# Mutating a minibinder against a DUF1416 domain-containing protein

The target was a DUF1416 domain-containing protein from Actinomycetes.

Target sequence: MTDGCGAPQQTAVAADEDTNGQVVVAGKVTGGDGPLGGAYVRLLNADGEFAGEVQASPEGDFRFYAAPGSWTVRALHRTGNGEASVSAEGPGVHQVAIAVA

Starting binder sequence: SQMFVLSEAVFKKFGRFYEAAEANPKLSDEEIIALFREEFKNDLSEEDIKILSRALVETIRAKRPLGMNSHMSMQRQPVPGLGLKYVVSVN

The predicted pose of the binder on its target:
Amino acid sequence: MTDGCGAPQQTAVAADEDTNGQVVVAGKVTGGDGPLGGAYVRLLNADGEFAGEVQASPEGDFRFYAAPGSWTVRALHRTGNGEASVSAEGPGVHQVAIAVA
Amino acid sequence: SQMFVLSEAVFKKFGRFYEAAEANPKLSDEEIIALFREEFKNDLSEEDIKILSRALVETIRAKRPLGMNSHMSMQRQPVPGLGLKYVVSVN
């Protein structure tokens, strides 16, 4: 949901959410004490090239629209870093969890 | 906040610039802005250059202490009436 600003707010994405045929990479950033808000989350393609960056919600949620393929998601937070990879080959939501250490 | 819809080529170029500037802590804000203007002078209007280069510098500064609020996001997103577009959004 946007509130009149340009970027949509990051919110939790259900695994069965209708994506209108789009590939979505979505997930949650967590730390040692559960969900971790405010991390900068970068999307990288299979070649390691920048494909986007958003700030996760206060609950640690993020989402990216992406082409089919392999993706890496990297989280940067003042308490540490983390990354995870996902194969997102077809329409729908591809969930990824990123633990920050 | 303001959305800047970019071609795929310009969006990728923006991303590479952002990563390079982020990685070089010796660059001043003014140096980053000057480099941005030179790099994008044939891709963006002067008005867009002014807004985007400032947002980029402010986002890099916000990240250095880490955990401060971002001044921009860079992603594909749905745009009403236009579908999915490559967008830089500035707060």

All structures and binding outcomes here were computed predictions, and none came from an experiment.

Round 1. Glu19→Asp/Ala62→Val was predicted to be harmful, so the starting design remained the incumbent. In the binder's first helix, Glu19 formed a salt bridge with target Arg42 and lay against target Phe50. Aspartate, one methylene shorter, kept the bridge but lost the ring contact. Binder position 62, in the third helix, only grazed target Tyr40 with either side chain. The lost packing was a plausible cause, though neither mutation was tested alone.

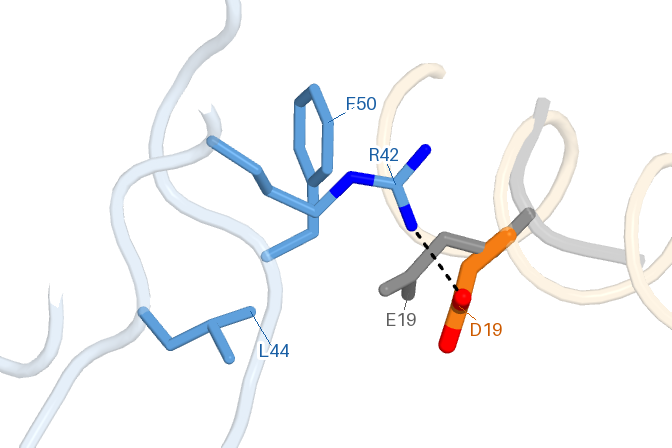
Glu19→Asp near target Arg42, Leu44 and Phe50, with the old side chain gray, the new one orange and target residues blue. Here and below, any dashes link polar atoms that lie close in one sampled model; the text counts only contacts that most of the models share.

Round 2. Phe11→Leu/Tyr18→Asn gave a large predicted loss and was dropped. In the first helix, Phe11 had rested on target Ala51, while Tyr18 had packed against target Phe50 and Glu53 and hydrogen-bonded to the latter. The smaller replacements hardly reached the target. New contacts elsewhere, including a salt bridge from binder Lys12 to target Glu49, did not compensate. One or both rings probably supplied bulk needed to cover this patch.

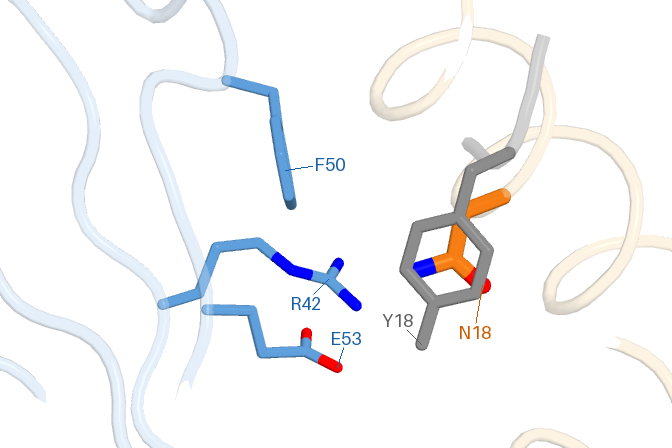
Tyr18→Asn beside target Arg42, Phe50 and Glu53.

Round 3. Gln2→Lys was predicted to be harmless, but brought no gain and was not kept. Neither side chain made a lasting target contact from this spot in the binder's first strand.

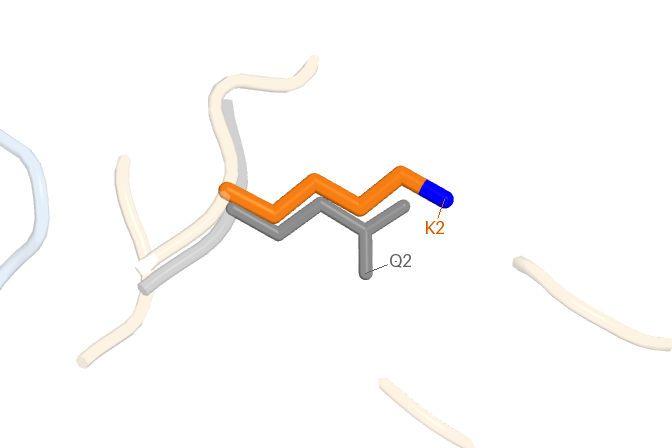
Gln2→Lys, with no target residue near enough to draw.

Round 4. Met3→Ile/Ser70→Ala left the prediction about level, and the incumbent stayed. In the first strand, isoleucine sat against target Gly6 as methionine had. In the loop before the second strand, Ala70 preserved serine's packing with target Tyr40 and Gln55, along with a backbone hydrogen bond to Gln55. Binder Ser1 lost its packing with target Cys5 at no evident cost.

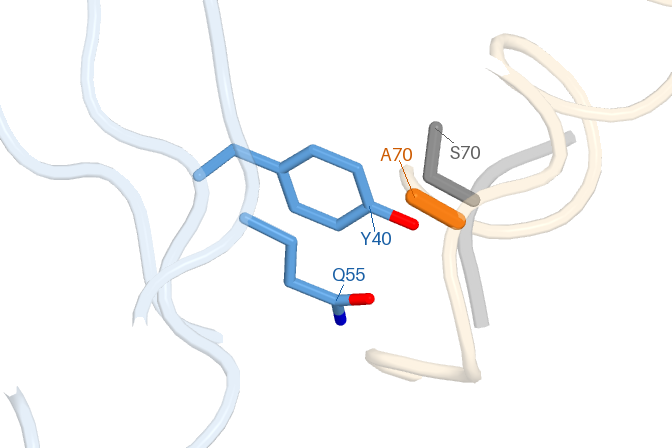
Ser70→Ala with target Tyr40 and Gln55.

Round 5. Ser70→Ala alone was predicted to be harmless and was not adopted. The contacts with target Tyr40 and Gln55 again survived. Because the hydrogen bond came from the backbone, the serine hydroxyl appeared dispensable.

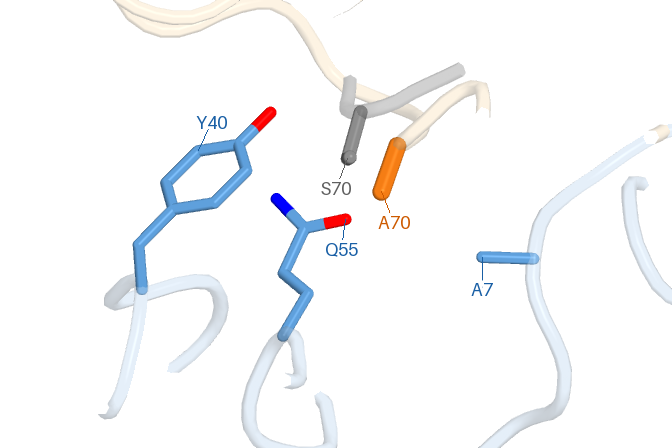
Ser70→Ala near target Ala7, Tyr40 and Gln55.

Round 6. Asn69→Thr/Ser73→Thr produced a predicted gain and became the incumbent. Binder loop residue 69 only brushed target Tyr40 and Gln55 before and after, and residue 73, in the second strand, stayed against target Val54. Binder Ser1 and Ser89 stopped packing with target Cys5 and Ala7, respectively. These contacts did not explain the gain. Threonine's β-branch restricts the backbone, so it may have steadied the loop or the strand.

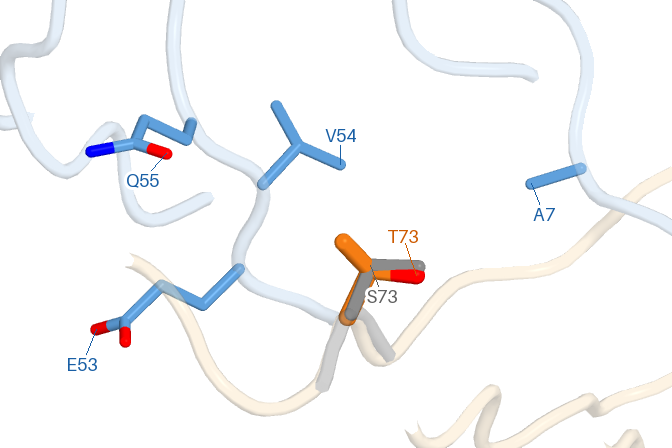
Ser73→Thr among target Ala7, Glu53, Val54 and Gln55.

Round 7. The reversion Thr73→Ser was neutral in the prediction, so the incumbent kept Thr73. Serine also leaned on target Val54, while binder Ser1 gained hydrogen bonds to the backbone of target Cys5 and Gly6, and binder Ser89 returned to target Ala7. This variant differed from the start only by Thr69, which made that residue the likelier source of the previous gain.

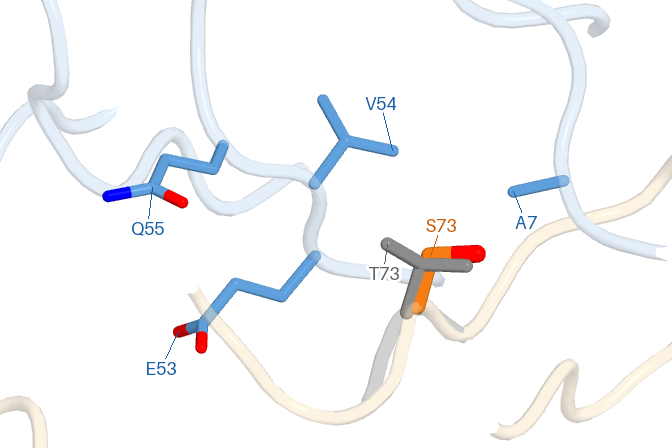
Thr73→Ser among target Ala7, Glu53, Val54 and Gln55.

Round 8. Gln75→Lys/Leu84→Tyr was predicted to be very harmful and was discarded. Gln75, in the second strand, had packed against target Val54, and Leu84, in the third, against target Tyr65. The mutant could not be placed reliably on the target, so its contacts were unknown. A charge beside valine or a bulky ring in leucine's place could each have disturbed the fit.

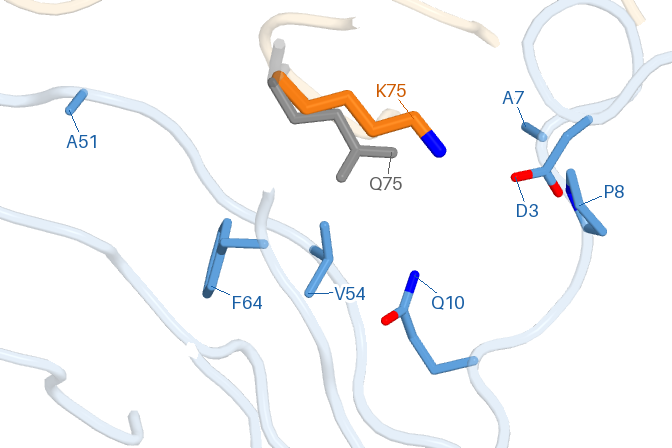
Gln75→Lys with target Asp3, Ala7, Pro8, Gln10, Ala51, Val54 and Phe64.

Round 9. Ser70→Ala, now alongside the two threonines, was predicted to be helpful and was carried forward. Alanine stayed against target Gln55 but gave up the backbone hydrogen bond to it and the packing with target Tyr40. In this model, binder Thr69 made a backbone hydrogen bond to Tyr40. Since the same mutation had been neutral in round 5, its benefit seemed to depend on its neighbours, perhaps through a shift in how the loop sat.

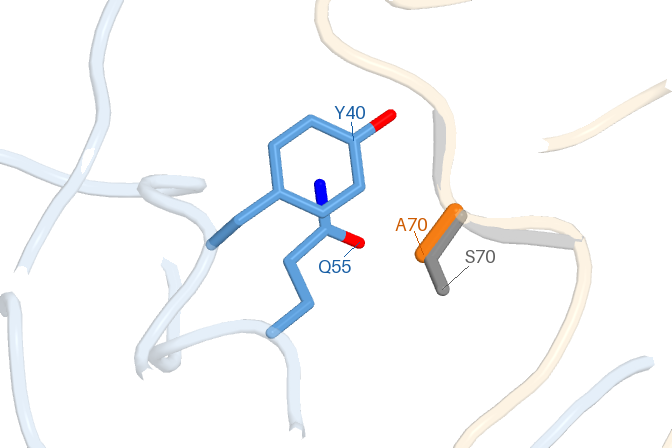
Ser70→Ala beside target Tyr40 and Gln55.

Round 10. Thr69→Asn/Arg76→Leu led to a large predicted loss, leaving the incumbent in place. Asn69 lacked the backbone hydrogen bond to target Tyr40 and only skimmed that residue and Gln55. In the second strand, Arg76 had scarcely touched target Tyr65 and Ala67, whereas leucine packed against target Tyr65 and Ala66. The added packing did not rescue the pair, and either mutation could have done the damage.

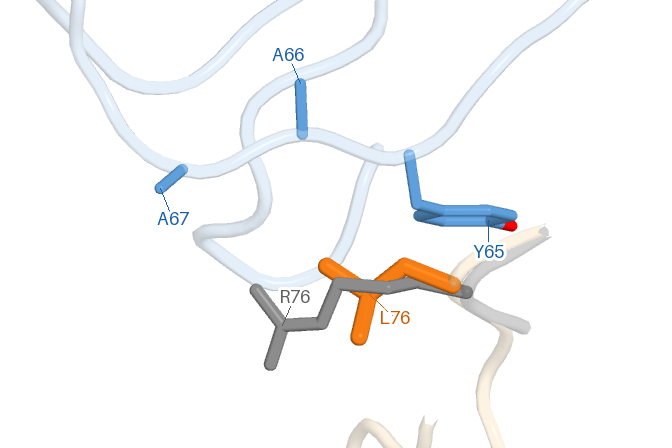
Arg76→Leu near target Tyr65, Ala66 and Ala67.

Round 11. Lys50→Glu/Ser89→Ala was rejected with a large predicted loss. Binder position 50, in the third helix, had no stable target contact with either charge, and Ala89, in the third strand, gained only a faint touch on target Ala7. Elsewhere, binder Leu66 lost its packing with target Tyr40 and His77. An indirect effect on that loop was possible, but the mutated residues' own contacts offered no explanation.

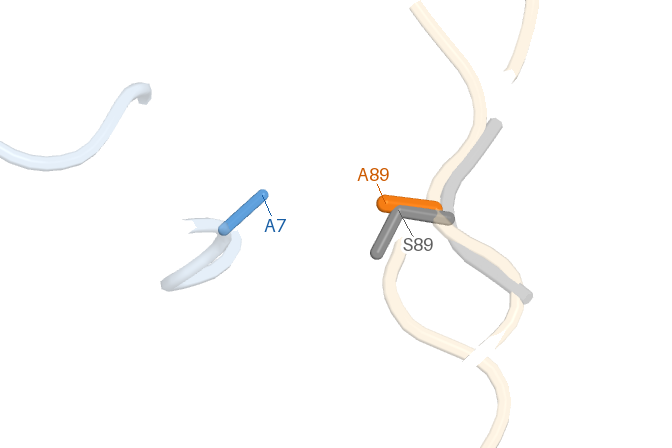
Ser89→Ala beside target Ala7.

Round 12. Arg76→Met was predicted to be harmful and was set aside. Methionine kept only the glancing contact with target Tyr65. Binder Thr69 lost its backbone hydrogen bond to target Tyr40, although Ala70 picked up packing there. With both nonpolar replacements appearing in losing variants, arginine's charge or reach may have mattered more than its sparse contacts suggested.

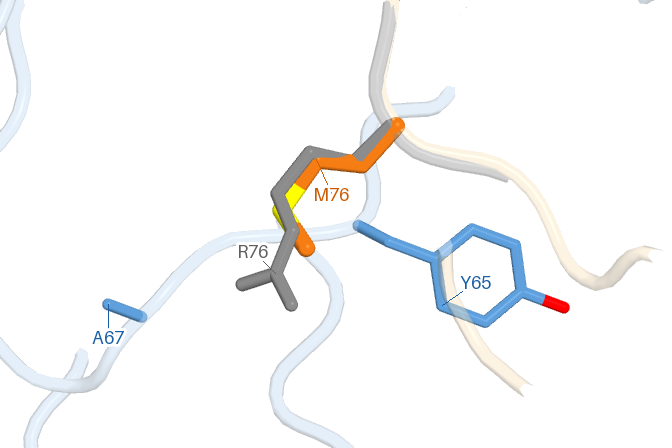
Arg76→Met with target Tyr65 and Ala67.

Round 13. Gln2→Lys/Arg54→Lys came out as a predicted loss, and the incumbent held. Lys2 just reached target Cys5, while binder position 54, in the third helix, had no persistent contact before or after. The backbone hydrogen bond from binder Thr69 to target Tyr40 disappeared again, hinting at another indirect effect.

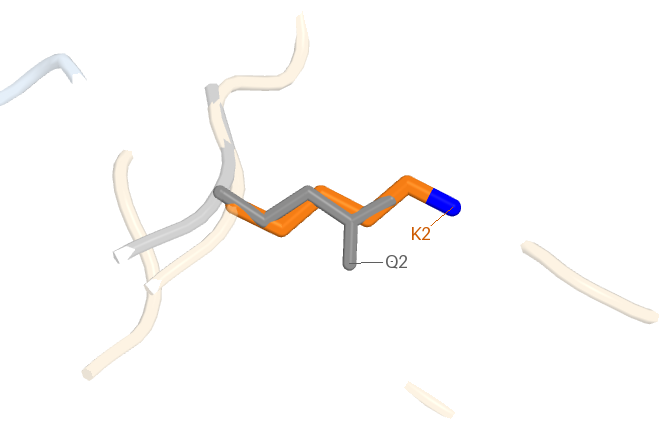
Gln2→Lys, with no target residue within drawing range.

Round 14. Gln2→Lys by itself was predicted to be harmful and was not retained. Neither residue engaged the target steadily, so the contacts did not show why a mutation tolerated in round 3 now carried a cost. It did show that a predicted loss could occur without Arg54→Lys.

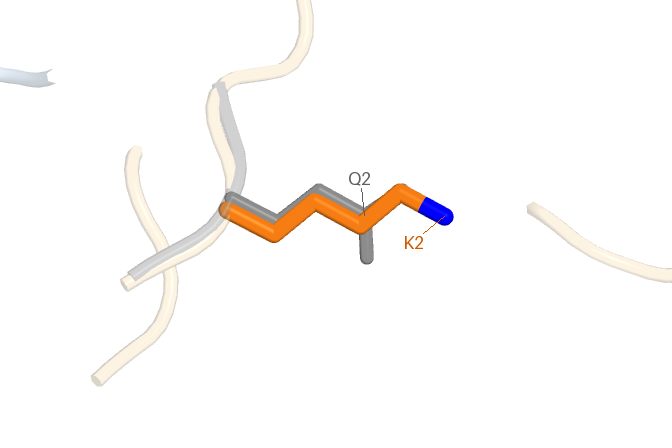
Gln2→Lys, with no target residue close enough to show.

Round 15. Glu22→Gln/Gln77→Glu brought a large predicted loss and was dropped. In the first helix, binder Glu22 had formed a salt bridge with target Arg42 while lying near the like charge of target Glu53. Glutamine removed that repulsion but reduced the bridge to a hydrogen bond. In the second strand, residue 77 traded a marginal contact with target Tyr65 for equally marginal ones with Gly6 and Ala7. Binder Thr69 also lost its bond to target Tyr40. The missing salt bridge was a reasonable suspect, but it was not isolated.

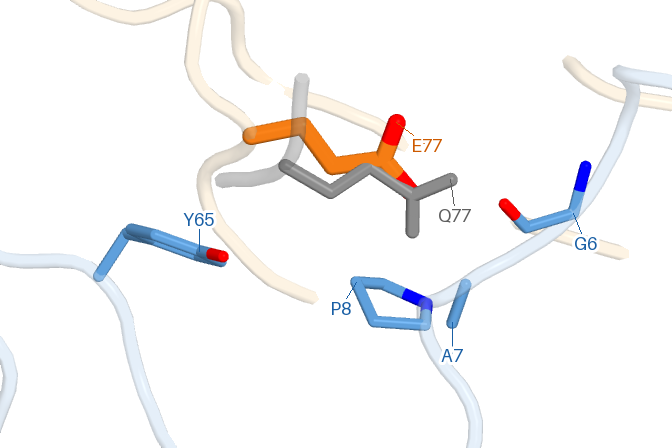
Gln77→Glu near target Gly6, Ala7, Pro8 and Tyr65.

Round 16. Ala70→His/Gln75→Trp was predicted to be very harmful and did not replace the incumbent. His70 lost alanine's contact with target Gln55, and Trp75 left target Val54 to lie against Gly6, Ala7 and Pro8. Binder Leu66 came away from target Tyr40 and His77, and binder Leu84 from target Tyr65, though binder Pro78 gained contact with target Gln22. One or both larger side chains probably shifted the binder out of position.

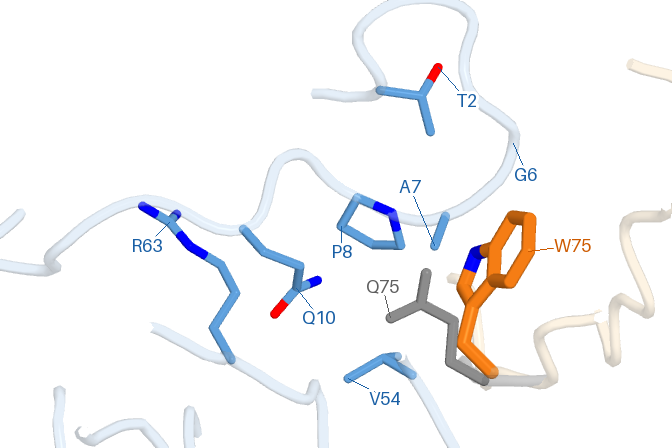
Gln75→Trp with target Thr2, Gly6, Ala7, Pro8, Gln10, Val54 and Arg63.

The best design overall came from round 9 and carried Asn69→Thr/Ser70→Ala/Ser73→Thr. It showed a large predicted gain over the start, with a confidently modelled interface.

Final binder sequence: SQMFVLSEAVFKKFGRFYEAAEANPKLSDEEIIALFREEFKNDLSEEDIKILSRALVETIRAKRPLGMTAHMTMQRQPVPGLGLKYVVSVN

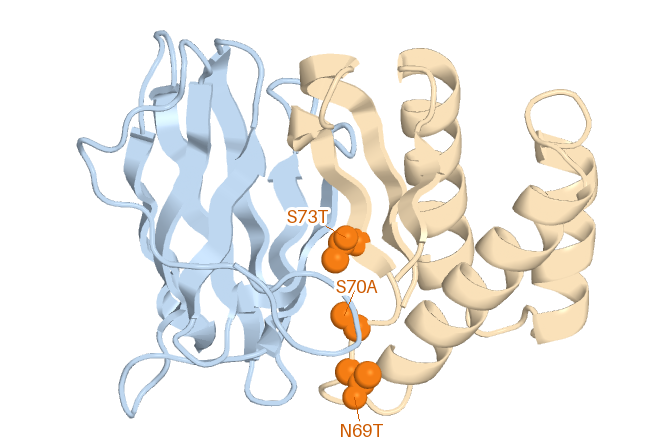
The whole final complex, with the target pale blue, the binder pale orange and side chains that differ from the start as orange spheres.

Against this target, the predictions favored a first helix with aromatics at binder positions 11 and 18, covering target Phe50, Ala51 and Glu53, and glutamates at 19 and 22, pairing with target Arg42. Binder Lys63, never mutated, added a salt bridge to target Glu53.

In the binder loop, they favored threonine at 69 together with a small alanine at 70, facing target Tyr40 and Gln55. The unmutated binder residues Leu66 and Met68 supplied nonpolar packing around target His77 and Arg78. Along the binder strands, Met74 paired backbone to backbone with target Glu53, and either serine or threonine served at 73. The preferred design kept Gln75 on target Val54, Pro78 and Leu84 on target Tyr65, and arginine at 76.

The predictions argued most directly against methionine at binder position 76 and, in the final background, lysine at 2. Paired mutations also cautioned against shrinking the first helix's contact residues, neutralizing Glu22, enlarging positions 70, 75 or 84, or combining Lys50→Glu with Ser89→Ala.